Shaping an antibody against PqqD

The target is coenzyme PQQ synthesis protein D (PqqD) from Demequina, or possibly one domain of it. The site spans a strand hairpin and the helices beside it, mixing acidic side chains with hydrophobic ones. The binder is an antibody Fv, numbered sequentially along each chain. Every structure and binding verdict here comes from computation rather than experiment.

Target sequence: MIPDDALVTATWDDLIERDGQALALSGNDVSLLSELATAAVLFCAEGDATVSAIAAHLEELFGAPEGADTSAAVREVLTTLQNRGVVSITG

Starting design: VH: QVQLQQPGAELVKPGASVRLSCKASGYTPKSNRRYWVRQRPGQGLQSIGGILTYNDDTNFNERFKTKATLTVDKSSSIAYLQLNSLTSEDSAVYYCTRKQITLTGGIKEYWGQGTLVTVSA VL: DIQMTQTTSSLSASLGDRVTISCRASQDFGNNLNWYQQKPDGTVKLLIYYVSNLESGVSSRFSGSGSGTDYSLTIKNLEQEDIATYFCQQDVNGQWTFGGGTKLEIK

In silico complex, binder last:
Amino acid sequence: MIPDDALVTATWDDLIERDGQALALSGNDVSLLSELATAAVLFCAEGDATVSAIAAHLEELFGAPEGADTSAAVREVLTTLQNRGVVSITG
Amino acid sequence: QVQLQQPGAELVKPGASVRLSCKASGYTPKSNRRYWVRQRPGQGLQSIGGILTYNDDTNFNERFKTKATLTVDKSSSIAYLQLNSLTSEDSAVYYCTRKQITLTGGIKEYWGQGTLVTVSA
Amino acid sequence: DIQMTQTTSSLSASLGDRVTISCRASQDFGNNLNWYQQKPDGTVKLLIYYVSNLESGVSSRFSGSGSGTDYSLTIKNLEQEDIATYFCQQDVNGQWTFGGGTKLEIK
Repeated sequence: MIPDDALVTATWDDLIERDGQALALSGNDVSLLSELATAAVLFCAEGDATVSAIAAHLEELFGAPEGADTSAAVREVLTTLQNRGVVSITG
Repeated sequence: QVQLQQPGAELVKPGASVRLSCKASGYTPKSNRRYWVRQRPGQGLQSIGGILTYNDDTNFNERFKTKATLTVDKSSSIAYLQLNSLTSEDSAVYYCTRKQITLTGGIKEYWGQGTLVTVSA
Repeated sequence: DIQMTQTTSSLSASLGDRVTISCRASQDFGNNLNWYQQKPDGTVKLLIYYVSNLESGVSSRFSGSGSGTDYSLTIKNLEQEDIATYFCQQDVNGQWTFGGGTKLEIK
């Protein structure tokens, strides 16, 4: 499980954003990011961020249904981004 | 619960412009999409376009590209549809909507009751 | 150009019946296919998103299915409250296109 204080660093080579979604280039891989993933990546583009800071940002933008496991949803987004080479998670 | 409030009716003359308002109240996360849909008498639903409130990106169905302008006042959570050069063909009910994704991947979508616009000759 | 066709414009059924409303896309635009209910008083609400997901608070009597160009909405055990017009809708990168609607009446 990724710690809340783990640091997330942007590692994409190029990014094109339109209509709330981004295309990210990392090496030879091109990824179309979800709206949630795009918001996370754009937040990290302004500087490295902790997992907890990213979660707070996403919750402010999209909200969470009462009783939802928002921590699990955010970690799934970040894991997918790391697997695609778009971010690096250390900590 | 989110509610969308629209004026009930507008009476306008041909050639005029009108600006329709749609106020969202209740819990309103900052990033959502506001769509406008019209329904002429006896006809189905016809999408006009939408705006993403986070960055004001808009999209329009082609036939409305020069007829309509979409804006949002983020501090008041009011979406606006401006319609120009009105003709009798623009007489319709105009619905506003608010669509948002949630952190858990679901969709929440809300509709106003509609504004009846009458363009009288 | 996106076209959504609902061939049946009007449908009459009895309380307790099961009905299926069909929708065809002009080509395969993906799975962002949604269903809406418009009550006689004009009230519109989303019933189903992404082909088969029920919106919160929508009765499990409603279900959606389909893929490619062919989609359907099924209503089981019709109730009086189901009198409405049903629209399919395709969302392609934020651009919405509705079908012509199917008006459901109960005998």

At the outset, heavy-chain CDR-H1 lies against target E60, L61 and F62, while CDR-H3 meets target E35, L58 and T70. Each design modifies the running best, initially this antibody.

Would a design with S to I at heavy-chain position 31 and D to K at heavy-chain position 57 beat the running best? Probably not; it is predicted to fall far short. S31, in CDR-H1, packs against target L61 and F62 and shares a backbone hydrogen bond with L61. D57, in CDR-H2, hydrogen-bonds to the backbone of target D19. With both replaced, the antibody cannot be placed reliably, and neither swap can be singled out.

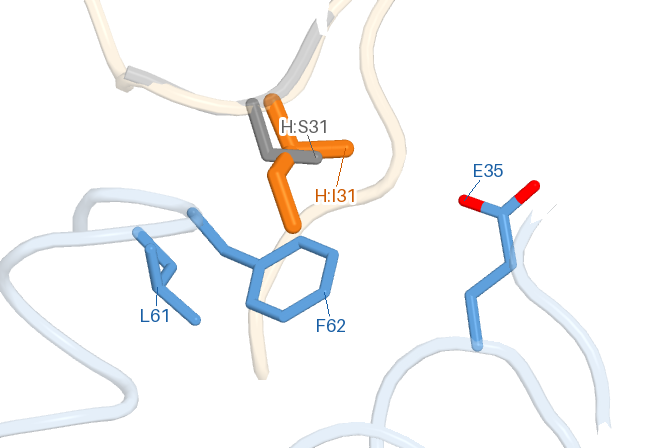
Heavy-chain S to I at position 31, with the old side chain gray, the new one orange and target E35, L61 and F62 blue. Only one of the repeated predictions is pictured each time, with dashes for its possible hydrogen bonds; the discussion ignores those that don't recur across predictions.

What is the expected outcome of I to H at heavy-chain position 101? Binding is likely to be severely impaired. I101, in CDR-H3, rests against target E35, whereas the histidine design yields no trustworthy complex. A polar ring may fit poorly where a branched hydrocarbon sits.

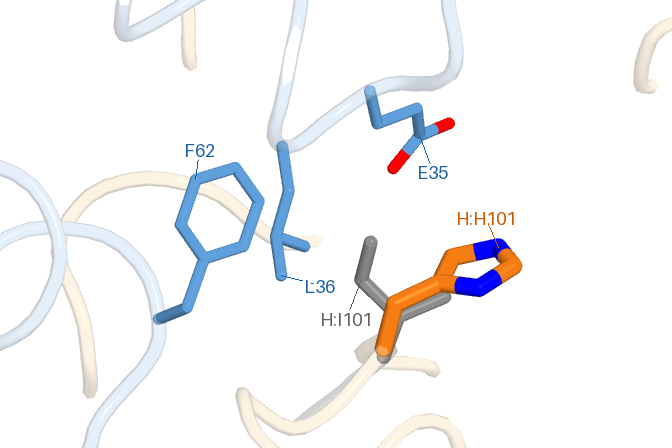
Heavy-chain I to H at position 101, with target E35, L36 and F62.

What happens if we go with N to L at heavy-chain position 55? Predicted binding improves. The CDR-H2 asparagine only grazes target E17, but leucine packs against both E17 and L42. It plausibly covers nonpolar surface that the amide leaves unused. This design becomes the running best.

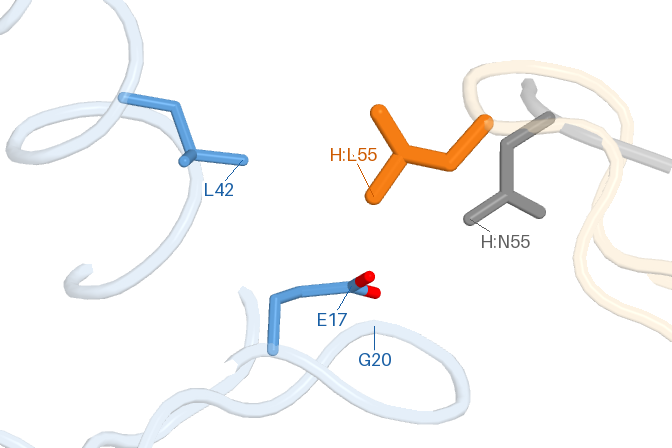
Heavy-chain N to L at position 55, with target E17, G20 and L42.

Suppose we swap G to E at light-chain position 30 and N to F at light-chain position 93. Is that an upgrade? Yes, a predicted upgrade. Position 30, in CDR-L1, makes no lasting contact either way. In CDR-L3, N93 skims target D19 and Q21, while F93 packs against R18, Q21 and L32. The pose shifts, bringing heavy-chain L52 onto target D19 and heavy-chain L103 onto target L36 and P65. The ring offers a plausible explanation, but it is not tested alone. Both swaps carry forward.

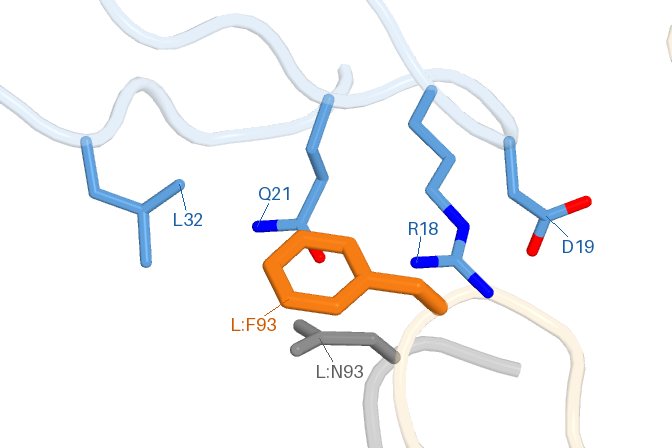
Light-chain N to F at position 93, with target R18, D19, Q21 and L32.

True or false: a design with N to F at heavy-chain position 59 binds about as well as the running best? False; it is predicted to bind worse. Asparagine brushes target R18, and phenylalanine merely brushes D19. Elsewhere, heavy-chain S31 gains a hydrogen bond to the target L61 backbone, and heavy-chain P29 leaves target G63. The ring seems to add bulk without finding a surface to cover, so N59 stays.

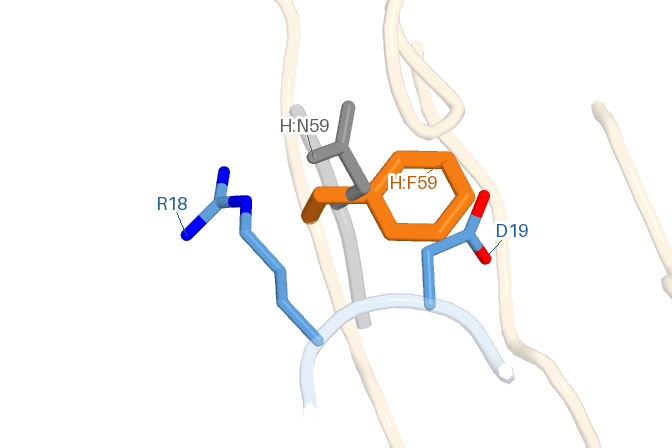
Heavy-chain N to F at position 59, with target R18 and D19.

Would K to H at heavy-chain position 30, with L to N at heavy-chain position 52, outdo the running best? Probably not; modelled binding is far weaker. H30 still packs against target E60 and L61, but lacks lysine's salt bridge to E60 and its backbone hydrogen bond with L61. N52 gives up leucine's packing on target D19. Histidine is shorter than lysine and usually uncharged, which fits the lost bridge, though either swap could be responsible.

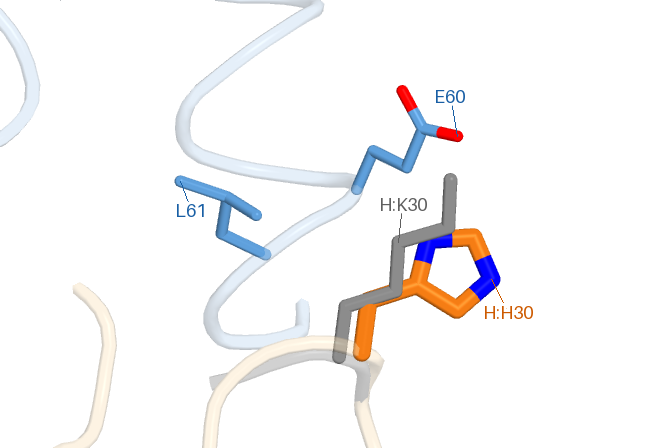
Heavy-chain K to H at position 30, with target E60 and L61.

What should we expect from Y to S at heavy-chain position 35 and L to I at heavy-chain position 103? Binding likely improves. Neither residue at 35 holds a target contact. I103 keeps target L58, E59 and T70 but releases L36, F62 and P65. Heavy-chain I101 reaches target F62, and light-chain F93 adds packing on target I16 and a backbone hydrogen bond to Q21. However, heavy-chain R33 loses its bonds to target E35 and the D19 backbone. This mixed exchange does not clearly explain the gain. Both swaps join the running best.

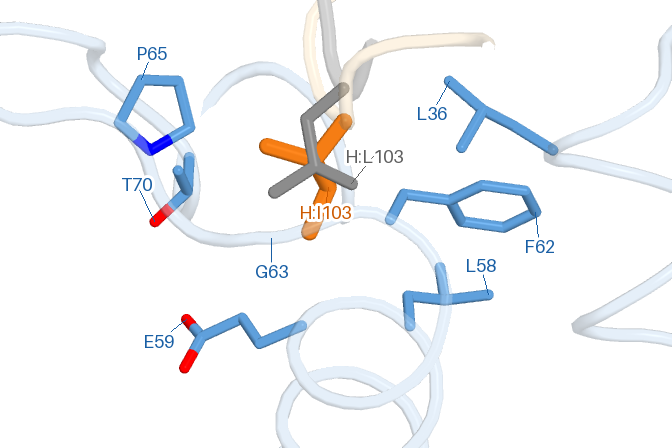
Heavy-chain L to I at position 103, with target L36, L58, E59, F62, P65 and T70.

What happens with R to K at heavy-chain position 33 and Y to G at heavy-chain position 54? Predicted binding gets much weaker. K33 preserves the salt bridge to target D19, but G54 has no side chain to replace tyrosine's packing on target L61. Heavy-chain L55 also leaves target E17, and light-chain F93 loses its recent gains. Uncovering L61 is a plausible cost, although the paired swaps leave the cause open.

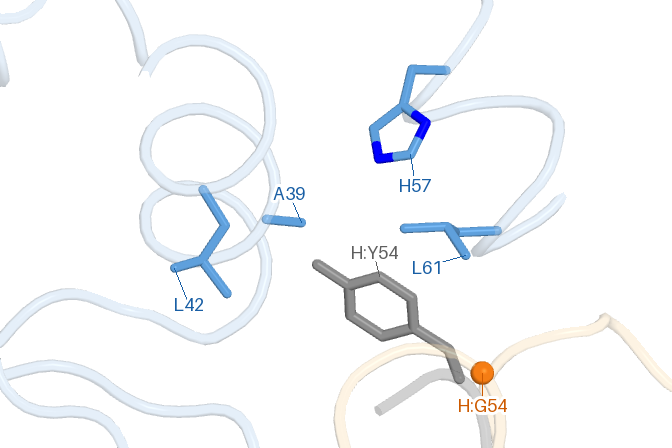
Heavy-chain Y to G at position 54, with target A39, L42, H57 and L61.

Would I to V at heavy-chain position 101, plus I to L at heavy-chain position 103, be an upgrade? No, the prediction is more of a wash. Valine packs against target E35 and F62 just as isoleucine does. L103 adds target F62, G63 and P65 without a net benefit. Both positions appear to tolerate similar aliphatic side chains, and the running best stands.

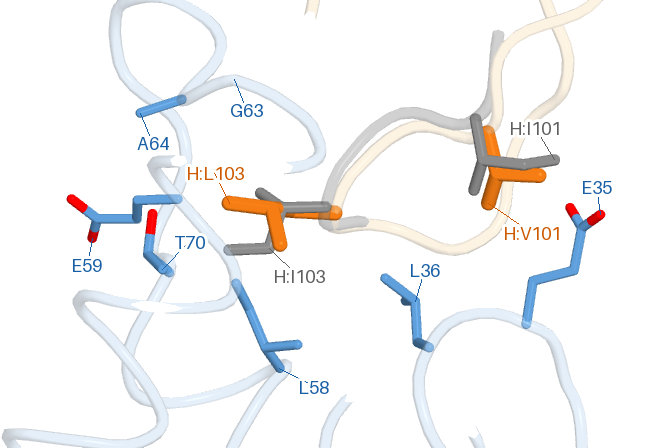
Heavy-chain I to V at position 101 and I to L at position 103, with target E35, L36, L58, E59, G63 and T70.

True or false: N to K at heavy-chain position 59, with I to H at heavy-chain position 103, leaves binding about equal? False; it is predicted to be far worse. N59 lies lightly against target R18 and D19, and I103 packs against target L58, E59 and T70. After the swaps, no dependable binding arrangement emerges. Histidine may suit the aliphatic site poorly, but the lysine could also contribute.

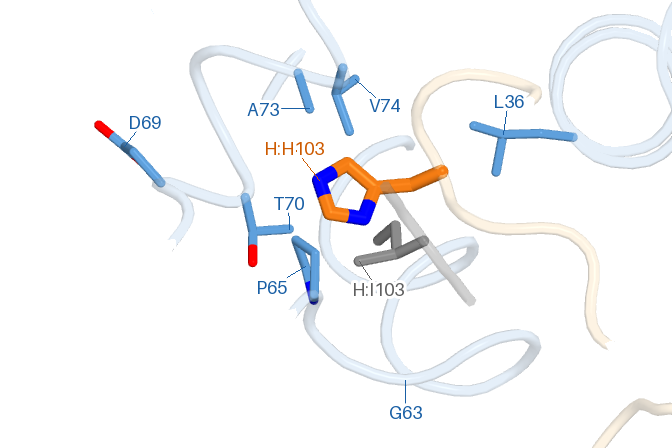
Heavy-chain I to H at position 103, with target L36, G63, P65, T70 and V74.

Would E to L at light-chain position 30 beat the running best? Probably not; it is expected to fall short. Glutamate just reaches target L32, while leucine finds no steady partner. Light-chain F93 loses its packing on target I16 and its hydrogen bond to Q21, although new contacts form around target D19. The effect seems indirect, and E30 is retained.

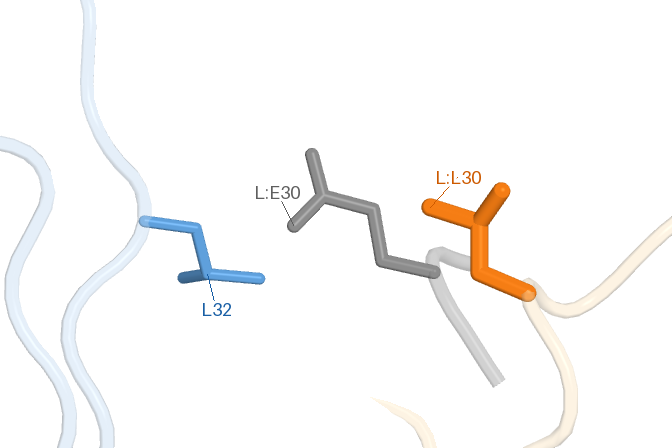
Light-chain E to L at position 30, with target L32.

What is the expected result of D to H at heavy-chain position 57? Binding is likely much impaired. Aspartate sits near the like charge of target E17 but hydrogen-bonds to the D19 backbone. Histidine bonds to E17 instead, while heavy-chain L55 loses target E17 and light-chain F93 loses target I16. The backbone bond and surrounding fit apparently matter more than relieving the repulsion.

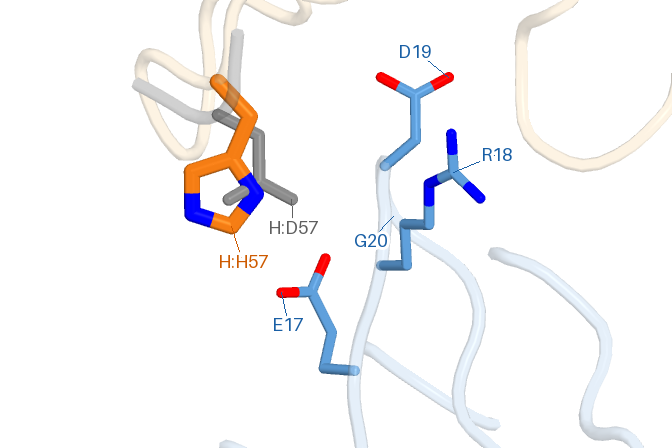
Heavy-chain D to H at position 57, with target E17, R18, D19 and G20.

What happens if we choose I to V at heavy-chain position 101 and N to Y at light-chain position 32? Modelled binding improves. V101 keeps the contacts with target E35 and F62. In CDR-L1, N32 hardly reaches target Q21 and L32, whereas Y32 packs against both and hydrogen-bonds to Q21. Tyrosine's ring and hydroxyl suit such a mixed surface, though this swap is not isolated. The pair becomes the running best.

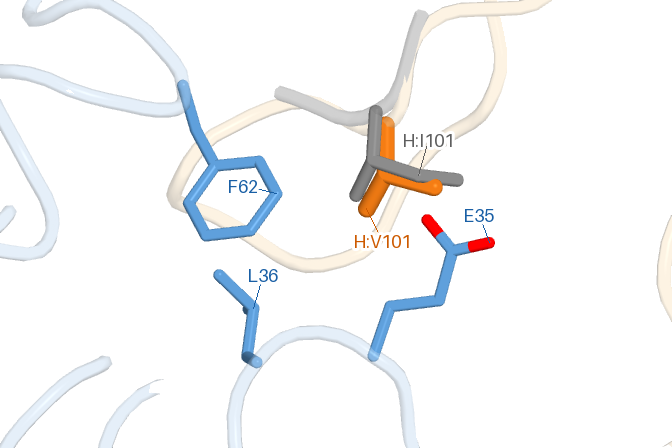
Heavy-chain I to V at position 101, with target E35, L36 and F62.

Suppose we swap L to N at heavy-chain position 55 and I to Q at heavy-chain position 103. Is that an upgrade? No, a large predicted downgrade. The antibody adopts a different pose. Position 55 leaves target E17 and L42 for faint contact with T9, A10 and D48. Position 103 abandons target L58, E59 and T70 for I16 and R18. Making both hydrophobic anchors polar probably removes what favors the previous placement.

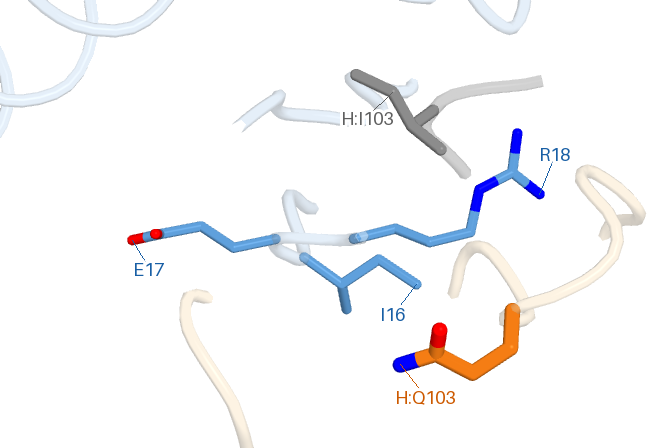
Heavy-chain I to Q at position 103, with the old binder laid onto the new pose beside target I16, E17 and R18.

True or false: Y to H at light-chain position 32, with D to S at light-chain position 91, gives about equal binding? False; the prediction is far worse. H32 loses tyrosine's packing on target Q21 and L32 and its hydrogen bond to Q21. S91 removes a negative charge near target D19 but scarcely engages Q21. The pose shifts, pulling light-chain F93 off target L32 and heavy-chain P29 off target F62. Any electrostatic relief seems too small to compensate.

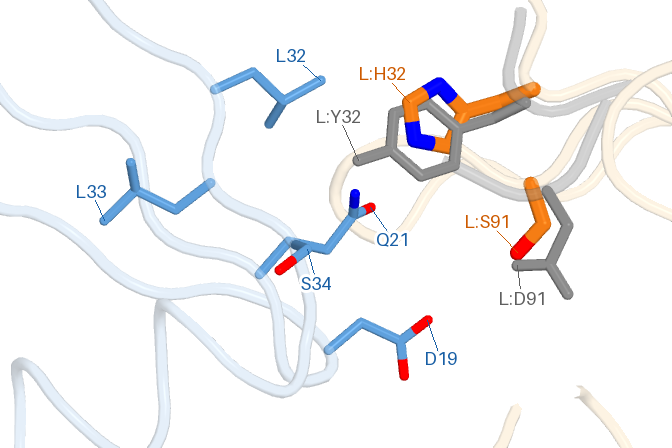
Light-chain Y to H at position 32 and D to S at position 91, with target D19, Q21 and L32.

Would D to L at heavy-chain position 57, with V to I at light-chain position 92, surpass the running best? Probably not; it is predicted to fall well short. L57 packs against target D19 but cannot hydrogen-bond to its backbone as aspartate does. I92 turns a glancing contact with target L32 into packing. Heavy-chain R33 regains its earlier bonds, but heavy-chain L55 leaves target E17 and L42, and heavy-chain K99 loses its salt bridge to target E35. The loss echoes the histidine result at 57, though the second swap may contribute.

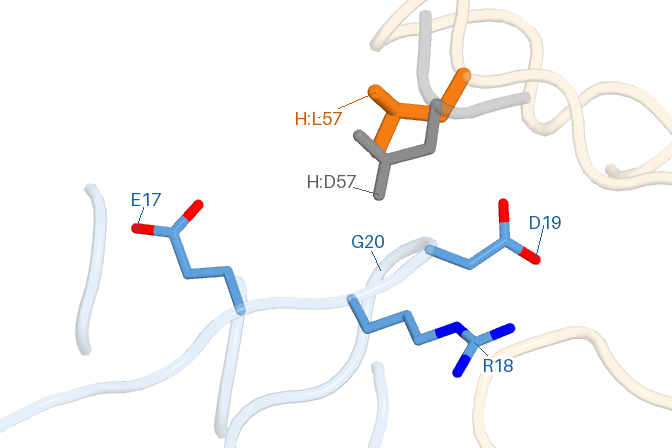
Heavy-chain D to L at position 57, with target E17, R18, D19 and G20.

The best design overall carries heavy-chain S35, L55, V101 and I103 with light-chain E30, Y32 and F93. It is predicted to bind far better than the start, with a confidently modelled interface.

Final design: VH: QVQLQQPGAELVKPGASVRLSCKASGYTPKSNRRSWVRQRPGQGLQSIGGILTYLDDTNFNERFKTKATLTVDKSSSIAYLQLNSLTSEDSAVYYCTRKQVTITGGIKEYWGQGTLVTVSA VL: DIQMTQTTSSLSASLGDRVTISCRASQDFENYLNWYQQKPDGTVKLLIYYVSNLESGVSSRFSGSGSGTDYSLTIKNLEQEDIATYFCQQDVFGQWTFGGGTKLEIK

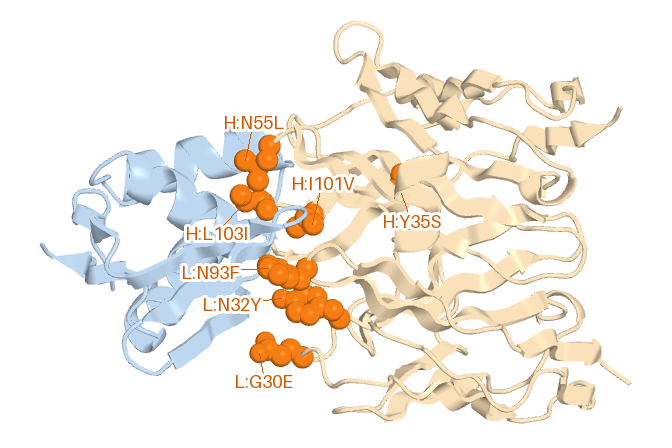
The final complex, with the target pale blue, the binder pale orange and side chains that differ from the start as orange spheres.

On the heavy chain, the predictions favor leucine at 55 against target E17 and L42, and aliphatic side chains at 101 and 103 against the target helices. They favor retaining S31 and Y54 against target L61, and positive charges at 30, 33 and 99 opposite target E60, D19 and E35. On the light chain, they favor aromatics at 32 and 93 over target Q21 and L32, with glutamate rather than leucine at 30. Several of these preferences rest on paired swaps or contacts alone.

The predictions argue against polar replacements for the aliphatic anchors, phenylalanine at heavy-chain 59, and replacing heavy-chain D57, which holds the target D19 backbone despite the like charge nearby.